User: How does this nanobody sit on its target, a DUF2294 domain-containing protein from a Bacillota bacterium?

Target: MSAVARLQSHEKFDERARRKKQHELKIYIEKYFKEKLGKGVDHTRVTIWEDIIVIRGEGFLTEPERYLLKTLPGKDIVNAARMHVAKLHARDNVPYIEKLLSAKVIHQSFLVEAEQDFWMHVMVMDHPVTQDSPKTK

Starting nanobody: QVQLQESGGGLVQAGGSLRLSCKASGIGSSLDIMTWYRQAPGKERELVALILILGAPATVDSVKGRFTISRDNVQNTVYLEMNNLKPEDTAVYYCNAADSSTGAEYWGQGTQVTVSS

A model of the two together, with the target as the first chain:
Amino acid sequence: MSAVARLQSHEKFDERARRKKQHELKIYIEKYFKEKLGKGVDHTRVTIWEDIIVIRGEGFLTEPERYLLKTLPGKDIVNAARMHVAKLHARDNVPYIEKLLSAKVIHQSFLVEAEQDFWMHVMVMDHPVTQDSPKTK
Amino acid sequence: QVQLQESGGGLVQAGGSLRLSCKASGIGSSLDIMTWYRQAPGKERELVALILILGAPATVDSVKGRFTISRDNVQNTVYLEMNNLKPEDTAVYYCNAADSSTGAEYWGQGTQVTVSS
Repeated sequence: MSAVARLQSHEKFDERARRKKQHELKIYIEKYFKEKLGKGVDHTRVTIWEDIIVIRGEGFLTEPERYLLKTLPGKDIVNAARMHVAKLHARDNVPYIEKLLSAKVIHQSFLVEAEQDFWMHVMVMDHPVTQDSPKTK
Repeated sequence: QVQLQESGGGLVQAGGSLRLSCKASGIGSSLDIMTWYRQAPGKERELVALILILGAPATVDSVKGRFTISRDNVQNTVYLEMNNLKPEDTAVYYCNAADSSTGAEYWGQGTQVTVSS
């Protein structure tokens, strides 16, 4: 078997590489939002669980958005706008994520909870990217 | 510590249905991502379905329309309703739960599903 064929059997990251990829993606996403929106989030967490990638951002609200959240129509507006922002982030950044992880996204889910000031982007990859496996626990 | 217990597996004829359950116990974590995986003999484990605590459920293409994931937040239980079962669905099904705010992840021990032709 050639070295190329062996690499195409979906090489999986060890724990150190997983943590490095998580950090690299965190920094990338924080820069993306600061550049596109002028305000980043207070805290970003990226977690890679085999074939699931989760990006969670907390503290995204701006002062105008906080003001709008004081009413039910305003709450609906902020949640809808931020859902659209999350989907634009995915359109812009999924290609980078796929390159970083050498895997393709086959499904995505989004959650925006403006009143709790967090959003979440969950991706399912076409294969596991880390070495974790189920064990008798 | 969180513990996950799957149930509802068994032997079923092709075209039949099963409902798997995964009950989470051991309060101390917010489990906001719940996932069903399966592993057939000689194959890699594959994700089948996931559900977010407040989000829409999702299934992979191979089971789309046949399997439905749902969640009961009062009972801390996740369900996988499997309809129109095929021999290719034969596998051990595993429940996974994760806390996105801490990065903690938990696995059940699995439940066998066998679909006879």

Model: It lies across the target's β-strands. All structures and binding changes here are computed predictions, not laboratory measurements. Numbering runs sequentially along each chain, without an antibody scheme.

In CDR1, D32 forms a salt bridge with target R56, I33 rests against target W49, V54 and M120, and T35 meets target I52. CDR2 lies on the neighboring strands through L52 and A58, while CDR3 covers target R45, W49 and R56. The framework takes part too: Y37 hydrogen-bonds to target D51, the binder's R45 pairs with target E50, and L47 lies against target D51, I52 and V124.

User: What does A58Y+D99W do? A58 in CDR2 rests against target H107, and D99 in CDR3 only grazes target W49.

Model: This variant is expected to be a much weaker binder than the starting design. It has no reliable placement on the target, so its contacts are unknown. Both substitutions add large rings and one removes a charge, but their effects cannot be separated.

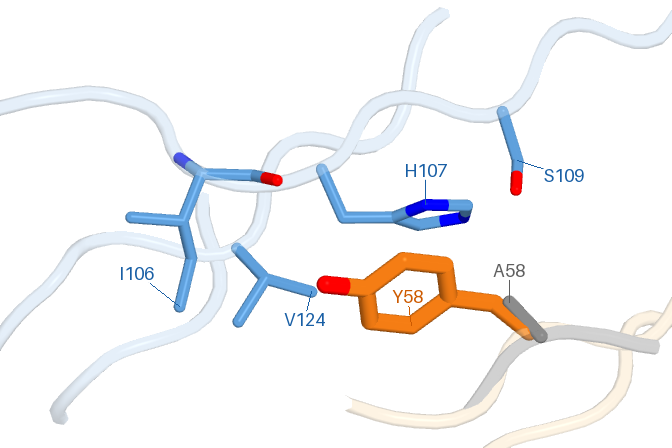
A58Y overlaid on the earlier pose near target H107 and S109, with the old side chain gray, the new one orange and target residues blue. These views use one predicted model apiece and draw its polar contacts as dashes; the discussion ignores those that don't recur across predictions.

User: And A56L+A58Y? A56, also in CDR2, has no consistent target contact, and A58 again starts beside target H107.

Model: The pair is predicted to impair binding severely, leaving no dependable pose. A58Y is common to both variants, which suggests that tyrosine crowds target H107, but neither isolates it.

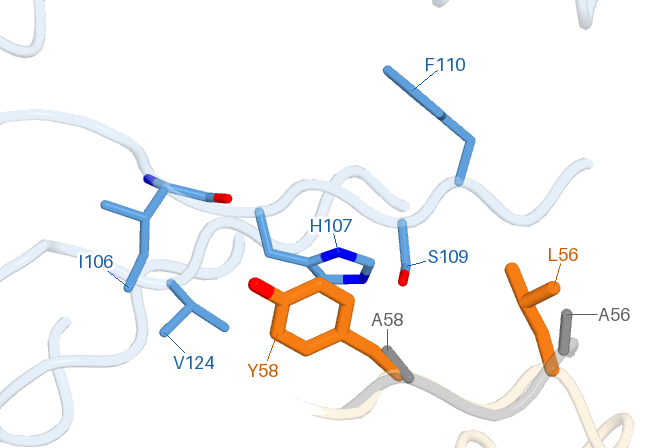
A56L+A58Y overlaid on the earlier pose, with target I106, H107, S109, F110 and V124.

User: S100 in CDR3 hydrogen-bonds to target R56. What happens with S100L?

Model: It is predicted to destabilize the complex greatly, and the binding arrangement becomes uncertain. Leucine has no hydroxyl to offer the arginine, so it probably sacrifices the hydrogen bond while adding bulk.

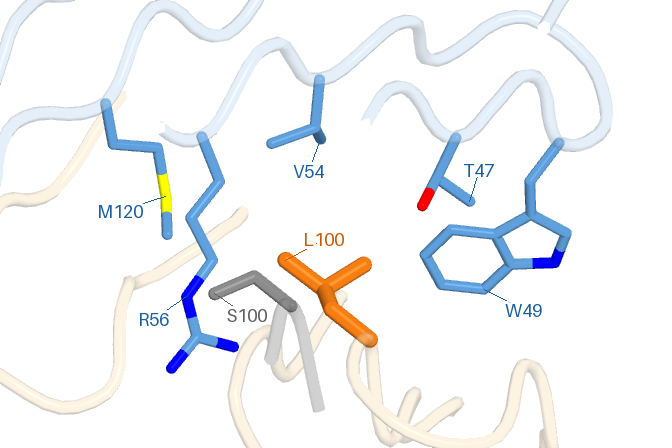
S100L with target T47, W49, V54, R56 and M120.

User: How about T102V, at a CDR3 residue that just brushes target R45?

Model: A much weaker binder is expected, with no clear pose. Valine is about the size of threonine, so the missing hydroxyl may matter for the loop's shape or hydration. The faint original contact doesn't explain so large an effect.

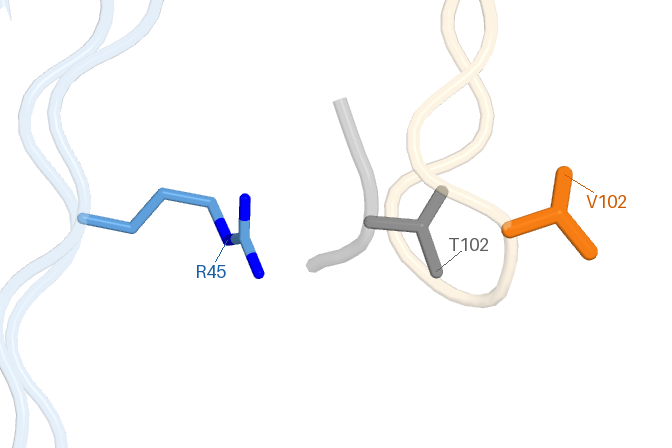
T102V overlaid on the earlier pose beside target R45.

User: G103 in CDR3 lightly touches target R45, T47 and W49. What does G103L do?

Model: Binding is predicted to be heavily impaired, and the nanobody finds no settled position. Glycine may let the loop approach the strand closely, or bend in a way other residues resist.

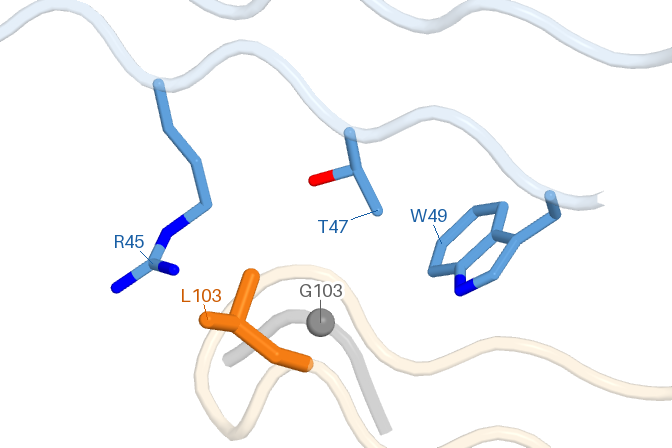
G103L overlaid on the earlier pose, with target R45, T47 and W49.

User: Its neighbor A104 makes only glancing contact with target W49. What about A104W?

Model: That substitution is predicted to destabilize the complex sharply. Tryptophans can stack, but no trustworthy pose emerges to support that here. The ring may be too large for this part of CDR3.

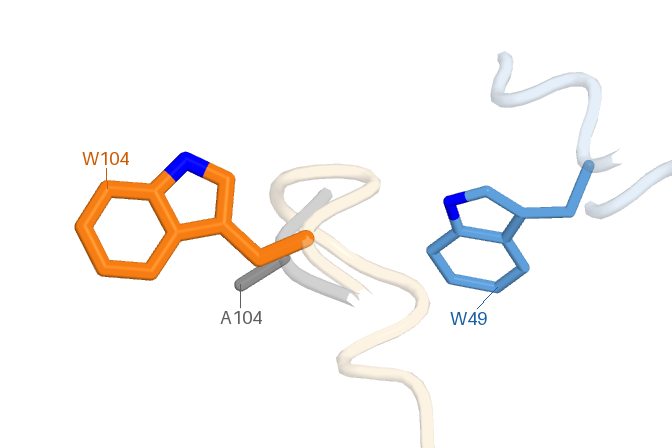
A104W overlaid on the earlier pose beside target W49.

User: How does A98I+S101F fare? In CDR3, A98 sits against target W49, while S101 lies along target R56 and hydrogen-bonds through its backbone to target R45.

Model: It is expected to be a far weaker binder, with its placement unresolved. Isoleucine could crowd the tryptophan, and phenylalanine could suit the charged surroundings poorly. This variant alone cannot apportion the loss.

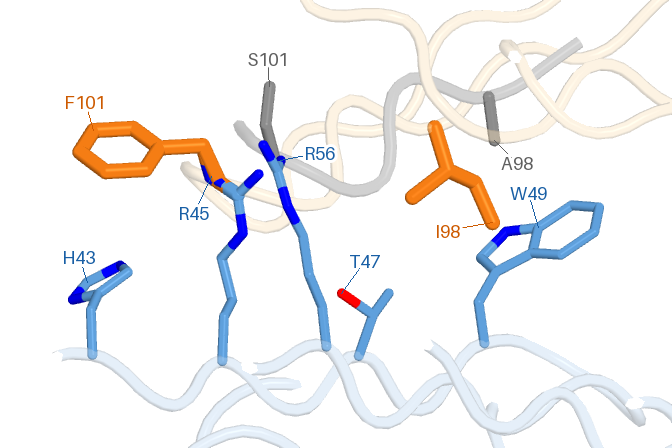
A98I+S101F with target H43, R45, T47, W49 and R56.

User: L52 in CDR2 nestles against target S109, M120 and V122. What does L52K do?

Model: It is predicted to impair binding greatly, and no reliable pose remains. The patch is largely nonpolar, so lysine would probably bury a charge with no partner to balance it.

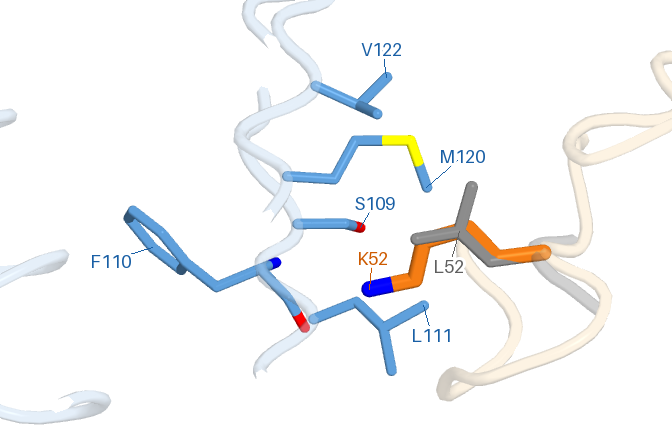
L52K overlaid on the earlier pose, with target S109, F110, L111, M120 and V122.

User: Back at S100, with its hydrogen bond to target R56, what about S100H?

Model: A much weaker binder is expected here too, without a defined pose. Histidine can form hydrogen bonds, so polarity alone seems insufficient. Taken with S100L, this suggests the site needs serine's small size and short reach.

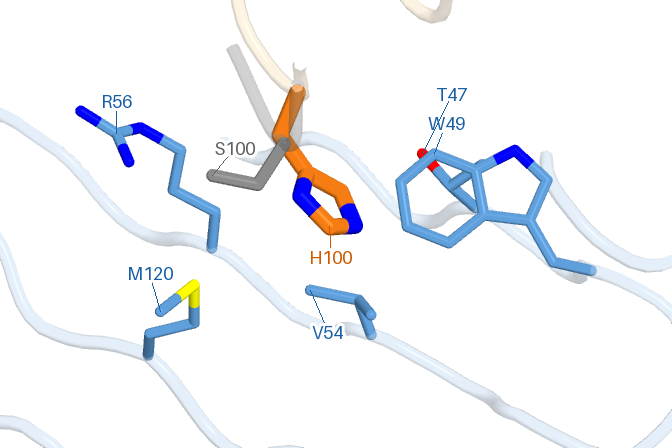
S100H overlaid on the earlier pose, with target T47, W49, V54, R56 and M120.

User: And L52N, replacing the leucine that meets target S109, M120 and V122?

Model: The complex is predicted to be strongly destabilized, and the pose is uncertain. Asparagine is neutral and close to leucine in size, but its amide is probably a poor match for methionine and valine.

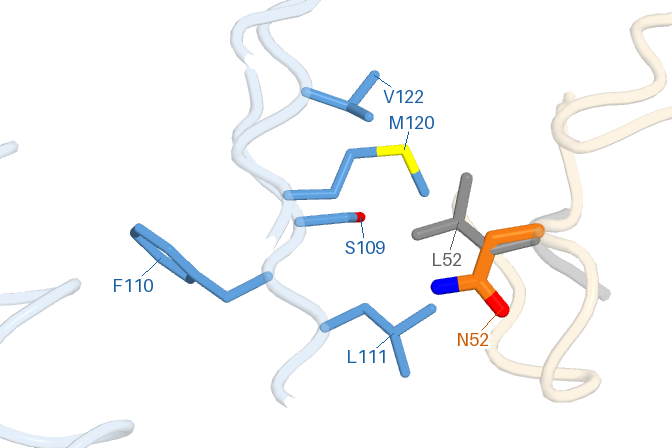
L52N overlaid on the earlier pose, with target S109, F110, L111, M120 and V122.

User: T35 in CDR1 lies against target I52. What comes of T35L?

Model: It is predicted to impair binding by a wide margin, with no convincing placement. Leucine suits isoleucine chemically, but it reaches farther than threonine and may push the surfaces apart.

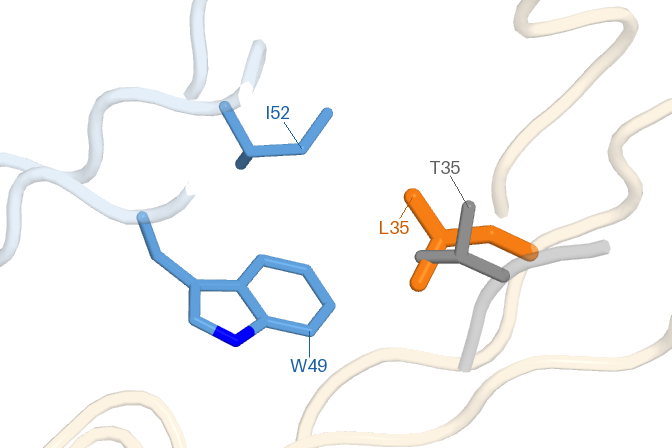
T35L with target W49 and I52.

User: What about G103W, at the glycine skimming target R45, T47 and W49?

Model: This variant is expected to be a far weaker binder, again lacking a dependable pose. Aliphatic and aromatic replacements fare alike, consistent with a need for glycine's compactness or flexibility.

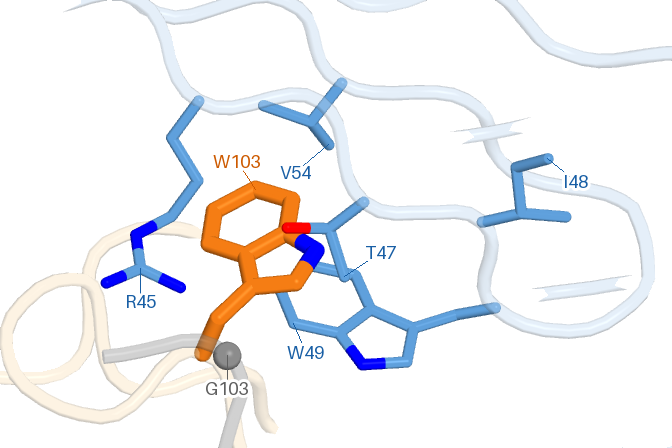
G103W overlaid on the earlier pose, with target R45, T47, I48, W49 and V54.

User: What does S101F do alone? The serine contacts target R56, and its backbone bonds to target R45.

Model: On its own it is predicted to destabilize the complex severely, leaving the pose undetermined. A rigid, nonpolar ring may sit badly among these charged residues. It could account for the A98I+S101F result, so the effect of A98I stays unknown.

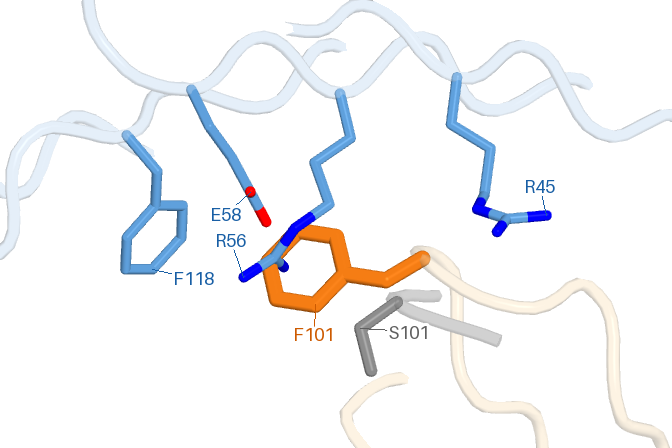
S101F overlaid on the earlier pose, with target R45, R56, E58 and F118.

User: And A98G, at the alanine resting on target W49?

Model: A98G is predicted to improve binding and becomes the current lead. G98 only grazes target W49, and binder I33 loses its contact with that residue, while binder D32 gains one with target M120. Removing the methyl group may let the loops settle differently, though these contacts don't clearly explain the gain.

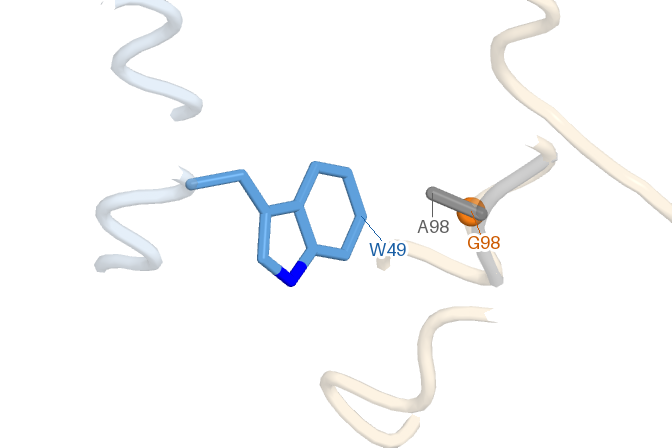
A98G beside target W49.

User: On that lead, what does L54S+S101R do? L54 in CDR2 lies against target L111 and E113, and S101 meets target R45 and R56.

Model: The variant is expected to be a stronger binder, so it becomes the current lead, carrying A98G along. S54 retains just a light touch on target L111. R101 keeps the backbone hydrogen bond to target R45 and lies along target R56, despite their like charges. Binder T59 gains a backbone hydrogen bond to target H107.

The smaller serine may let CDR2 shift, and flexible, polar arginine may fit where phenylalanine does not. Neither substitution can be credited alone.

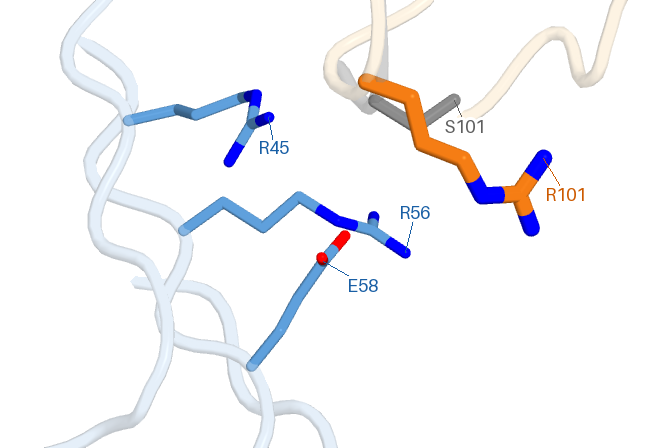
S101R with target R45, R56 and E58.

User: G98 now has only marginal contact with target W49. What happens with G98T?

Model: Relative to the current lead, it is predicted to impair binding greatly, and no reliable pose is found. Threonine's branched side chain probably takes up room that the loop or the tryptophan needs.

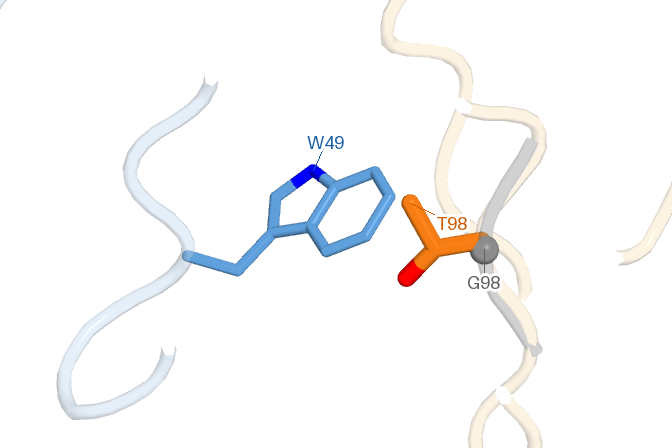
G98T overlaid on the earlier pose beside target W49.

User: How about L52F+G98L? L52 contacts target S109, M120 and V122, and G98 brushes target W49.

Model: A far weaker binder is expected, with no settled placement. Leucine at 98 fits the pattern of larger residues faring worse there. Phenylalanine might also overfill the patch at 52, but the pair doesn't establish that.

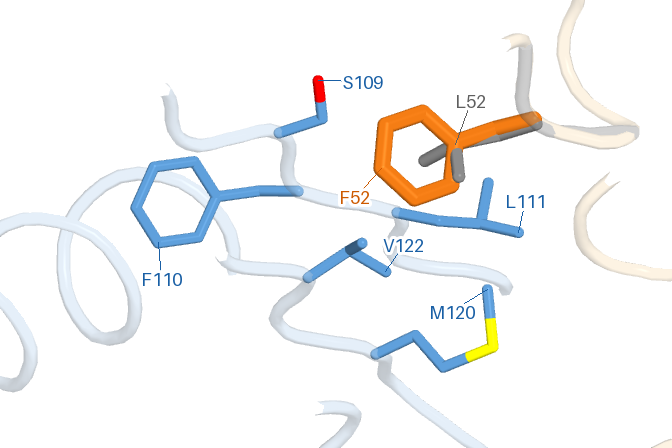
L52F overlaid on the earlier pose, with target S109, F110, L111, M120 and V122.

User: E105 in CDR3 leans on target W49. What does E105A do?

Model: It is predicted to stabilize the complex relative to the current lead, and is kept. A105 still rests against target W49, so the long acidic side chain seems unnecessary for that contact. Alanine may spare the cost of holding a charge beside the ring.

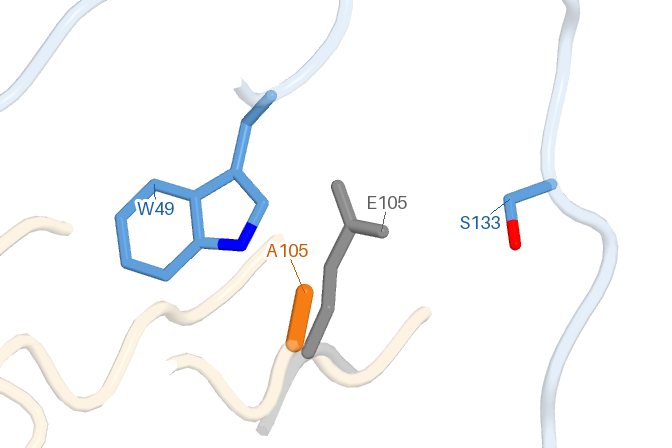
E105A with target W49 and S133.

User: Which design comes out best overall?

Model: The one carrying L54S+A98G+S101R+E105A. It is expected to be a much stronger binder than the starting design, although its modelled interface is only moderately confident.

Final nanobody: QVQLQESGGGLVQAGGSLRLSCKASGIGSSLDIMTWYRQAPGKERELVALILISGAPATVDSVKGRFTISRDNVQNTVYLEMNNLKPEDTAVYYCNAGDSRTGAAYWGQGTQVTVSS

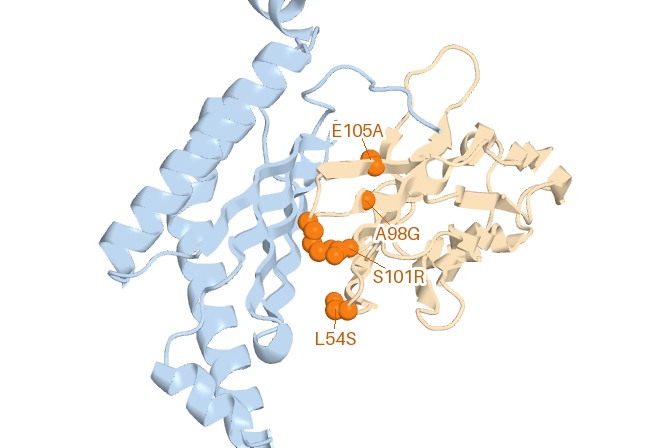
The final complex, with the target pale blue, the binder pale orange and side chains that differ from the start as orange spheres.

User: What does this target want from a binder?

Model: The predictions favor a close nonpolar fit over its strands, bordered by polar contacts. In the final model, binder I33 covers target W49, V54, M120 and V122. Binder T35, L47 and L50 gather around target I52, and L52 meets target S109 and V122.

At the edges, target R56 takes a salt bridge from binder D32 and a hydrogen bond from S100. The backbones of binder R101 and G103 bond to target R45 and W49, respectively. In the framework, Y37 bonds to target D51, E44 pairs with target K12, and the binder's R45 pairs with target E50 and D132, although these framework residues are never varied.

Around target W49, the predictions favor small binder residues: glycine at 98 and 103, and alanine at 104 and 105. They also favor keeping leucine at 52, serine at 100, and threonine at 35 and 102. Serine at 54 and arginine at 101 are supported only as a pair, and tyrosine at 58 is suspect. They argue against polar side chains at 52, phenylalanine at 101, and added bulk where CDR3 passes target W49.